Student: The target is an MmcB-related DNA repair protein from Maricaulis, possibly just one domain of it. Its site combines strands with neighboring loops and helices.

Target sequence: MEHAGLMDLTDVASASNPDIDDAQALMRGAARLLWQMGFSAIPEFILPDGRRADLMAIGRKGEMTIVEIKSGIADFRADNKWENYQGYCERIYFAVSQRFPHELIPEHAGLIVADGFGGAVVRESPVLALAPARRKALTLRFARAAADRLMRVDEGPTPSL

Starting binder: MDELIQATNDFFNYANRHGAEVDIRKFIALRSALFRALEGGRRDIELLRAFKDEINSIVESYDGDDPEFDRLYRALIDKVDALLRQ

Tutor: Every structure and binding outcome we discuss is computed, not measured. We compare each binder mutant with the parent sequence, meaning the best design so far.

Student: Would a mutant with Arg17 to Ala and Phe35 to Asp outcompete the parent sequence?

Tutor: No, it is predicted to lose badly, with no reliable binding pose. In the parent, Arg17 forms a salt bridge with target Glu124, and Phe35 rests against target Phe117. Removing the bridge or putting a charge beside that ring could each be responsible.

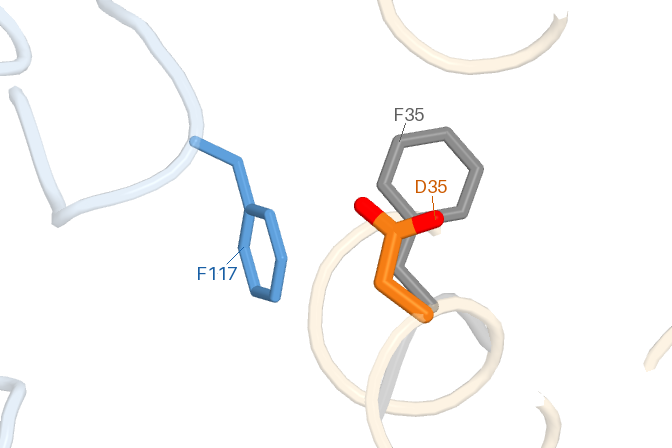
Phe35 to Asp is overlaid on the parent's pose near target Phe117, with the old side chain gray, the new orange and target residues blue. These views use one predicted model apiece and draw its polar contacts as dashes; the description keeps to bonds found in a majority of the models.

Student: What would you anticipate from Glu21 to Lys with Ser32 to Thr?

Tutor: A predicted improvement, so both carry forward. Loop position 21 makes no lasting target contact either way. In helix 2, Thr32 keeps serine's hydrogen bond to target Asp115 but loses the packing against Phe117. Binder Arg25 also loses its bond to the target's Gln98 backbone, so the contacts leave the gain unexplained.

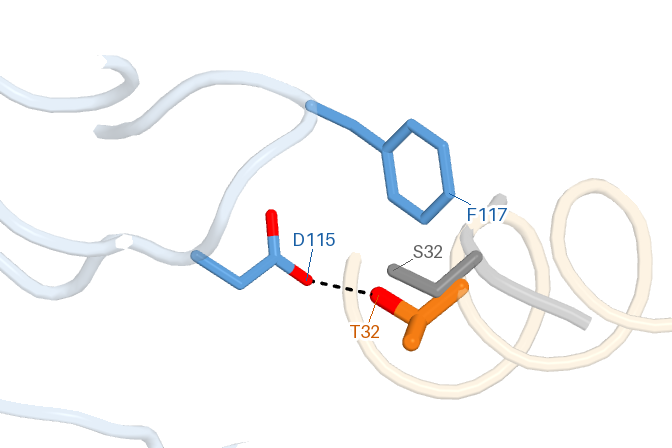
Ser32 to Thr is shown with target Asp115 and Phe117.

Student: Will Ile28 to Asn let the binder engage more strongly?

Tutor: No, far less strongly, as modelled. Ile28 in helix 2 packs against target Gln98 and Val113, which asparagine only grazes. A polar amide probably suits this patch poorly, and new contacts from binder Arg25 and Arg31 do not compensate.

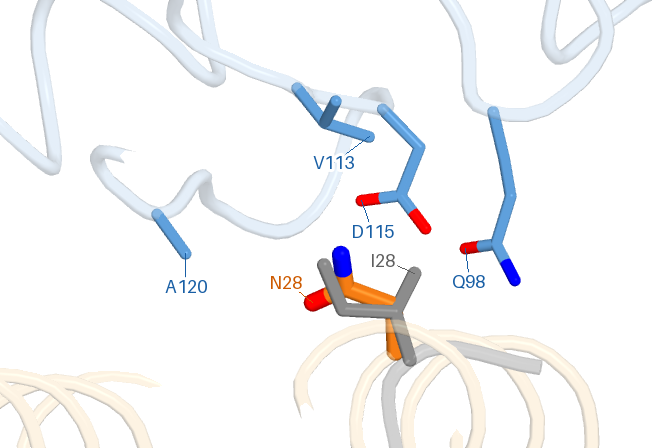
Ile28 to Asn is shown with target Gln98, Val113, Asp115 and Ala120.

Student: What is the expected outcome of Asp2 to Glu with Phe12 to Leu?

Tutor: Improved binding is expected, and both helix 1 substitutions join the parent sequence. Asp2 has no steady partner, whereas the longer glutamate reaches a salt bridge with target Arg32. Leu12 keeps phenylalanine's contact with target Ala120, which binder Ile24 now also touches, though binder Arg25 loses its backbone bond to Gln98. Either substitution could supply the gain.

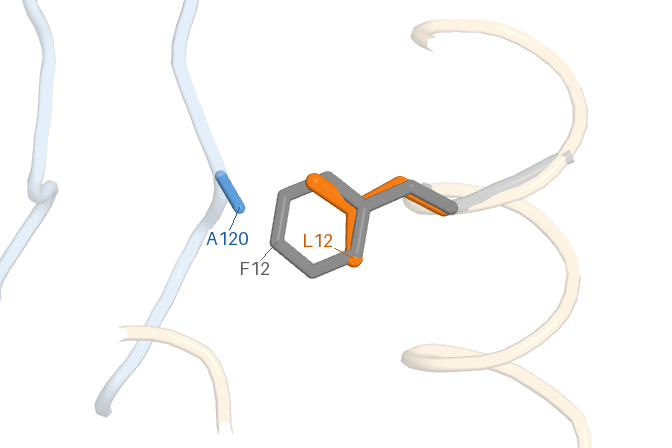
Phe12 to Leu is shown beside target Ala120, with the old binder overlaid on the new pose.

Student: What happens to binding with Ile24 to Val?

Tutor: It is predicted to stay put, and the parent keeps isoleucine. The smaller valine retains target Val122 but loses Ala120, a contact that seems dispensable for this residue.

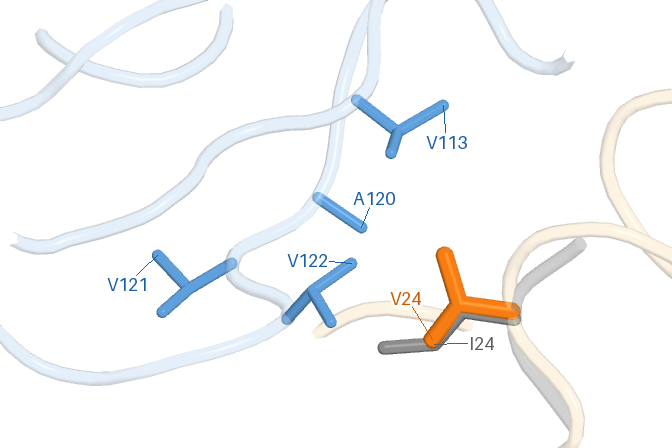
Ile24 to Val is shown with target Val113, Ala120, Val121 and Val122.

Student: Is Glu54 to Val harmful or helpful to the complex?

Tutor: Helpful in the prediction, so it is kept. Neither residue at this helix 3 position steadily contacts the target. Elsewhere, binder Asn13, Arg25 and Thr32 gain packing against target Gln36, Gln98 and Ile20, respectively, suggesting an indirect effect.

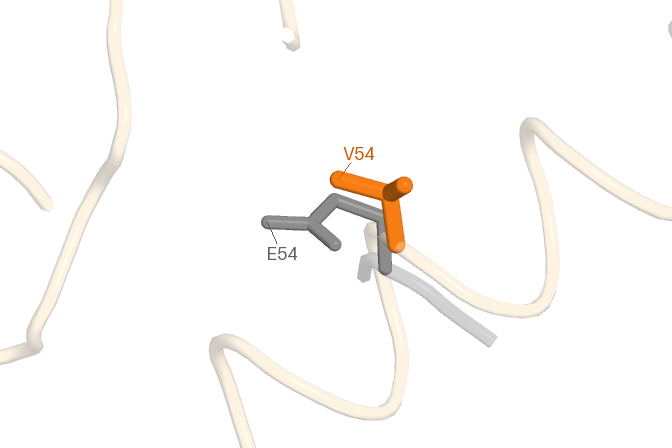
Glu54 to Val is shown with no target residue close enough to draw.

Student: Would Ile24 to Leu with Arg31 to Leu outcompete the parent sequence?

Tutor: No, it is expected to lose heavily, and its placement becomes uncertain. Ile24 normally touches target Ala120 and Val122, while Arg31 pairs with Asp115 and lies against Phe117. Leucine cannot make that salt bridge, though altered branching at position 24 may also matter.

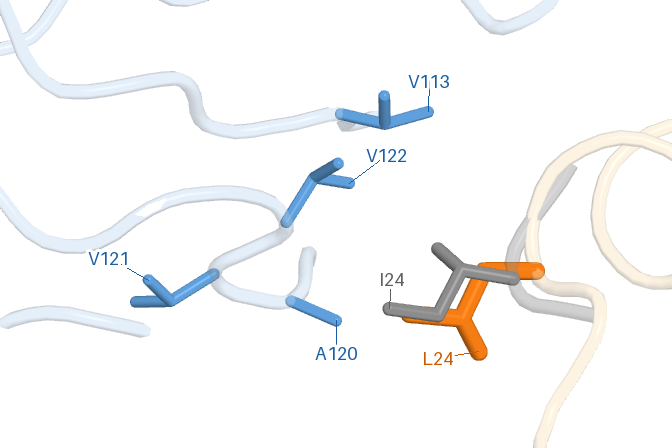
Ile24 to Leu is overlaid on the parent's pose near target Val113, Ala120, Val121 and Val122.

Student: What would you anticipate from Phe35 to Asn with Leu47 to Ala?

Tutor: A steep predicted decline, without a dependable pose. Asparagine removes the ring that meets target Phe117. Leu47 in helix 3 has no steady target contact, but shrinking it might loosen the binder's own fold.

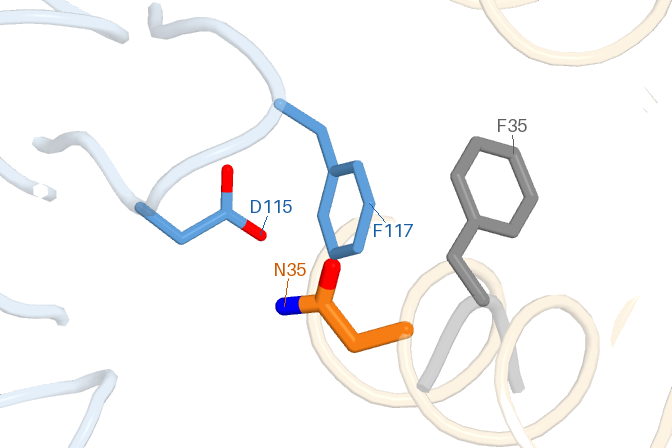
Phe35 to Asn is overlaid on the parent's pose near target Asp115 and Phe117.

Student: Will Glu39 to Ser with Glu46 to Gln strengthen engagement?

Tutor: No, modelled binding weakens. Glu39 lies against target Phe117, which serine seems too short to reach. Gln46 loses glutamate's faint touch on target Leu6, and binder Asn13 stops packing against Gln36. These losses cannot be weighed separately.

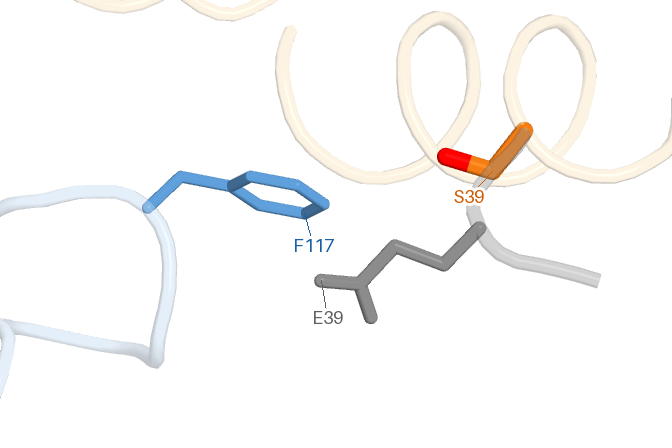
Glu39 to Ser is shown with target Phe117.

Student: What is the expected outcome of Asn13 to Gln?

Tutor: Binding is expected to be about unchanged, so Asn13 stays. It hydrogen-bonds to target Gln36 and the Gly119 backbone, and packs against Gln36 and Ala120. Glutamine keeps only the Gln36 packing, so those hydrogen bonds appear nonessential.

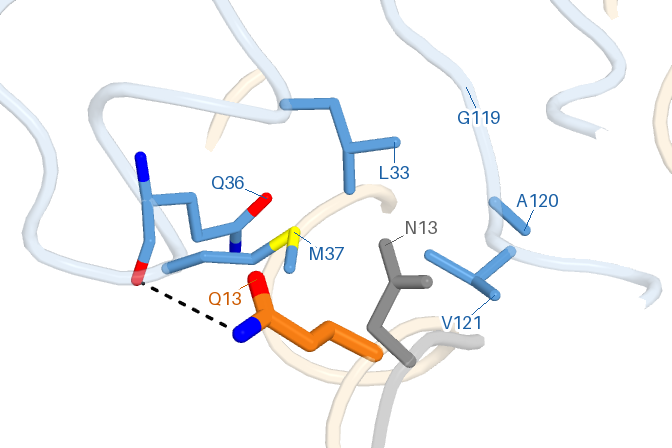
Asn13 to Gln is shown with target residues including Gln36, Gly119 and Ala120.

Student: What happens to binding with Ala29 to Leu and Phe35 to Tyr?

Tutor: Predicted binding falls sharply. Tyr35 still meets target Phe117, but Leu29 only brushes Gln98, where alanine packs. Binder Arg25, Thr32 and Arg36 lose packing too. Added bulk at either position may unseat helix 2.

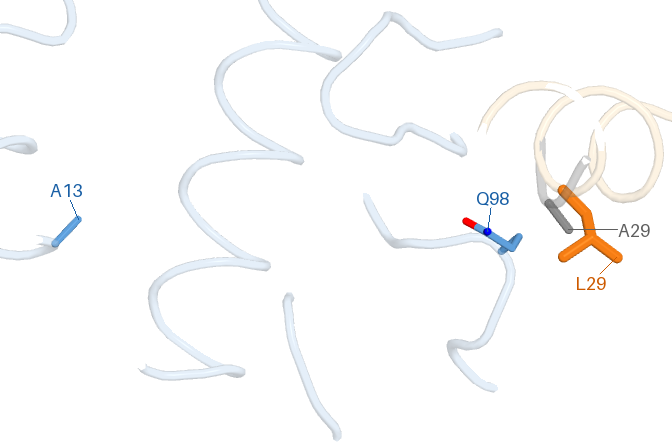
Ala29 to Leu is shown with target Ala13 and Gln98.

Student: Is Arg25 to Gln with Ala29 to Ser harmful or helpful?

Tutor: Harmful, as computed. Both new residues hydrogen-bond to target Gln98, but arginine's bond to that residue's backbone and its packing against His102 disappear, as does alanine's packing against Gln98. The new bonds may not repay the cost of taking polar groups out of water.

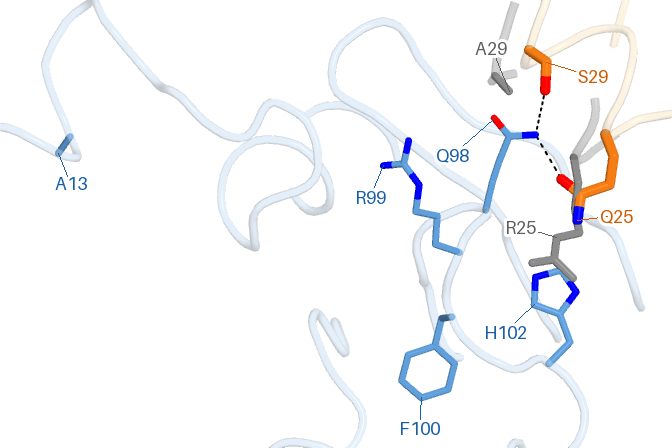
Arg25 to Gln and Ala29 to Ser are shown with target residues including Gln98 and His102.

Student: Would Thr8 to Ser outcompete the parent sequence?

Tutor: Yes, it is predicted to, and it becomes the new parent. Neither side chain at this helix 1 position holds a target contact. Binder Ile28 gains packing against target Ala114, and Thr32 trades packing against Ile20 for Asp115. Removing a methyl group may let the helices settle differently.

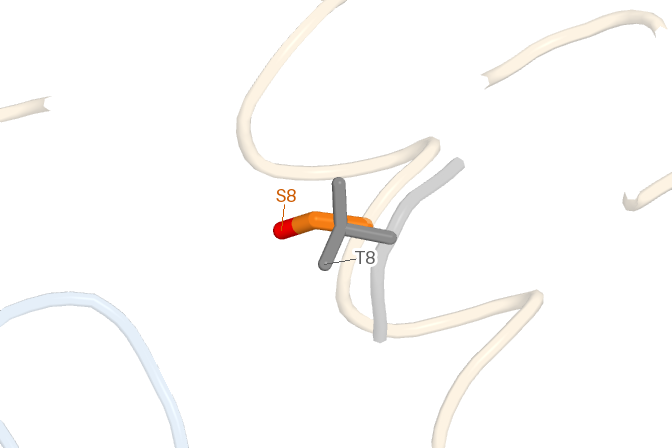
Thr8 to Ser is shown with no target residue within drawing range.

Student: What would you anticipate from Arg25 to Phe with Arg31 to Pro?

Tutor: A large computed decline, with a shifted pose. Position 25 leaves target Gln98 and His102 for Leu9, while position 31 loses both Asp115 and Phe117. Proline, lacking a backbone amide hydrogen, may also distort helix 2.

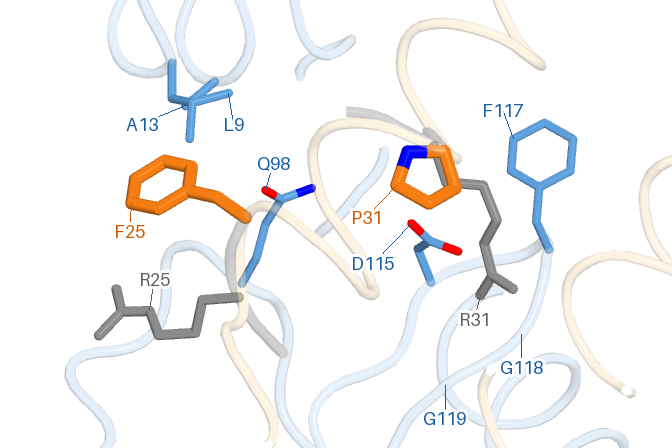
Arg25 to Phe and Arg31 to Pro are shown with target residues including Leu9, Gln98, Asp115 and Phe117.

Student: Will Arg36 to Asp let the binder engage more strongly?

Tutor: No, about as strongly in the model, so Arg36 remains. Both side chains lie against target Phe117, suggesting that charge matters little at this position.

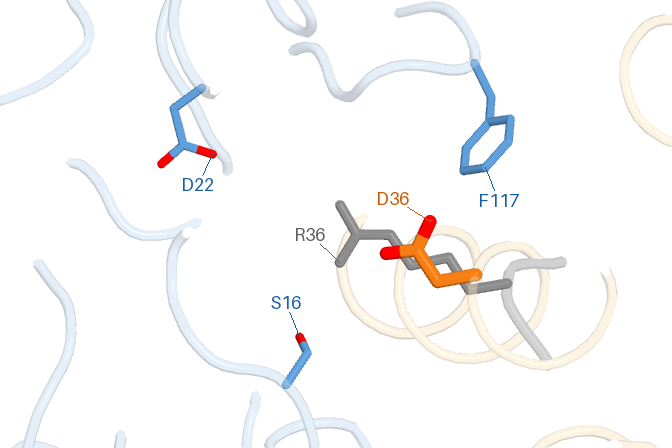
Arg36 to Asp is shown with target Ser16, Asp22 and Phe117.

Student: What is the expected outcome of Leu12 to Ala with Arg31 to Glu?

Tutor: Greatly diminished binding is predicted, and no trustworthy pose emerges. Alanine shortens the side chain that meets target Ala120. Glutamate replaces the positive partner of target Asp115 with a like charge, which probably repels it.

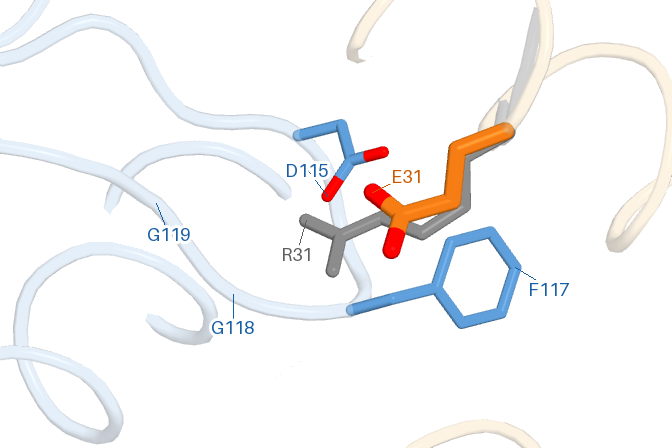
Arg31 to Glu is overlaid on the parent's pose near target Asp115, Phe117, Gly118 and Gly119.

Student: What happens to binding with Glu2 to Tyr and Asn16 to Tyr?

Tutor: It is expected to go down. Tyr2 gives up the salt bridge with target Arg32 and merely skims Trp35. Tyr16 moves asparagine's hydrogen bond from the backbone of target Val121 to that of Val122 and packs there, while binder Asn9 and Asn13 rearrange their contacts. The lost bridge may contribute, but so may either bulky ring.

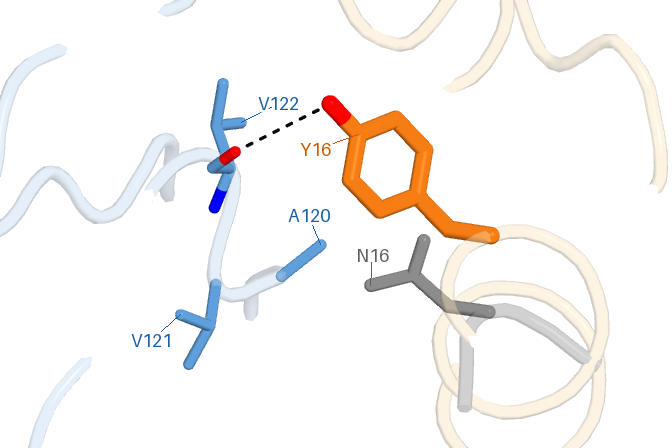
Asn16 to Tyr is shown with target Ala120, Val121 and Val122.

Student: Which design comes out best overall?

Tutor: The one carrying Asp2 to Glu, Thr8 to Ser, Phe12 to Leu, Glu21 to Lys, Ser32 to Thr and Glu54 to Val. Its predicted binding is far better than the starting binder's, with a confidently modelled interface.

Final binder: MEELIQASNDFLNYANRHGAKVDIRKFIALRTALFRALEGGRRDIELLRAFKDVINSIVESYDGDDPEFDRLYRALIDKVDALLRQ

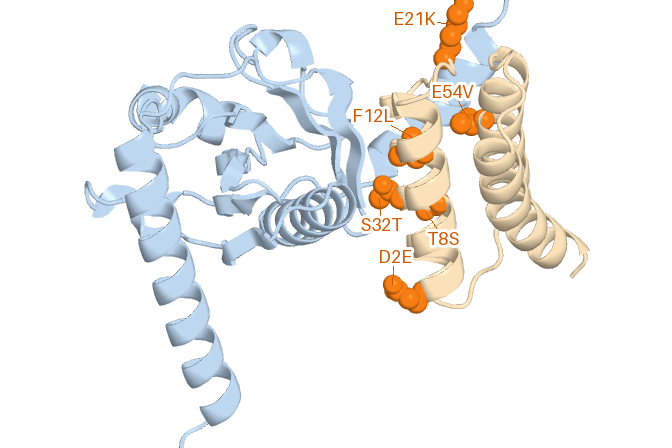
The final complex shows the target in pale blue and the binder in pale orange, with side chains that differ from the start as orange spheres.

Student: So what does this target want from a binder?

Tutor: The predictions favor hydrophobic side chains against the target's strands: Ile28 at Val113 most clearly, with Leu12 at Ala120 and isoleucine or valine at position 24 against Val122. They favor positive Arg31 and hydroxyl-bearing Thr32 at target Asp115, aromatic Phe35 and long Glu39 at Phe117, Arg25 and small Ala29 at Gln98, and acidic Glu2 at Arg32. Apart from positions 24 and 28, those preferences rest on paired substitutions.

Binder positions 13 and 36 tolerate the replacements tried, while Ser8 and Val54 seem to help indirectly. The predictions argue against a polar residue at 28 and, less directly, against small polar residues at 35, extra bulk at 29 and giving up the arginine at 31.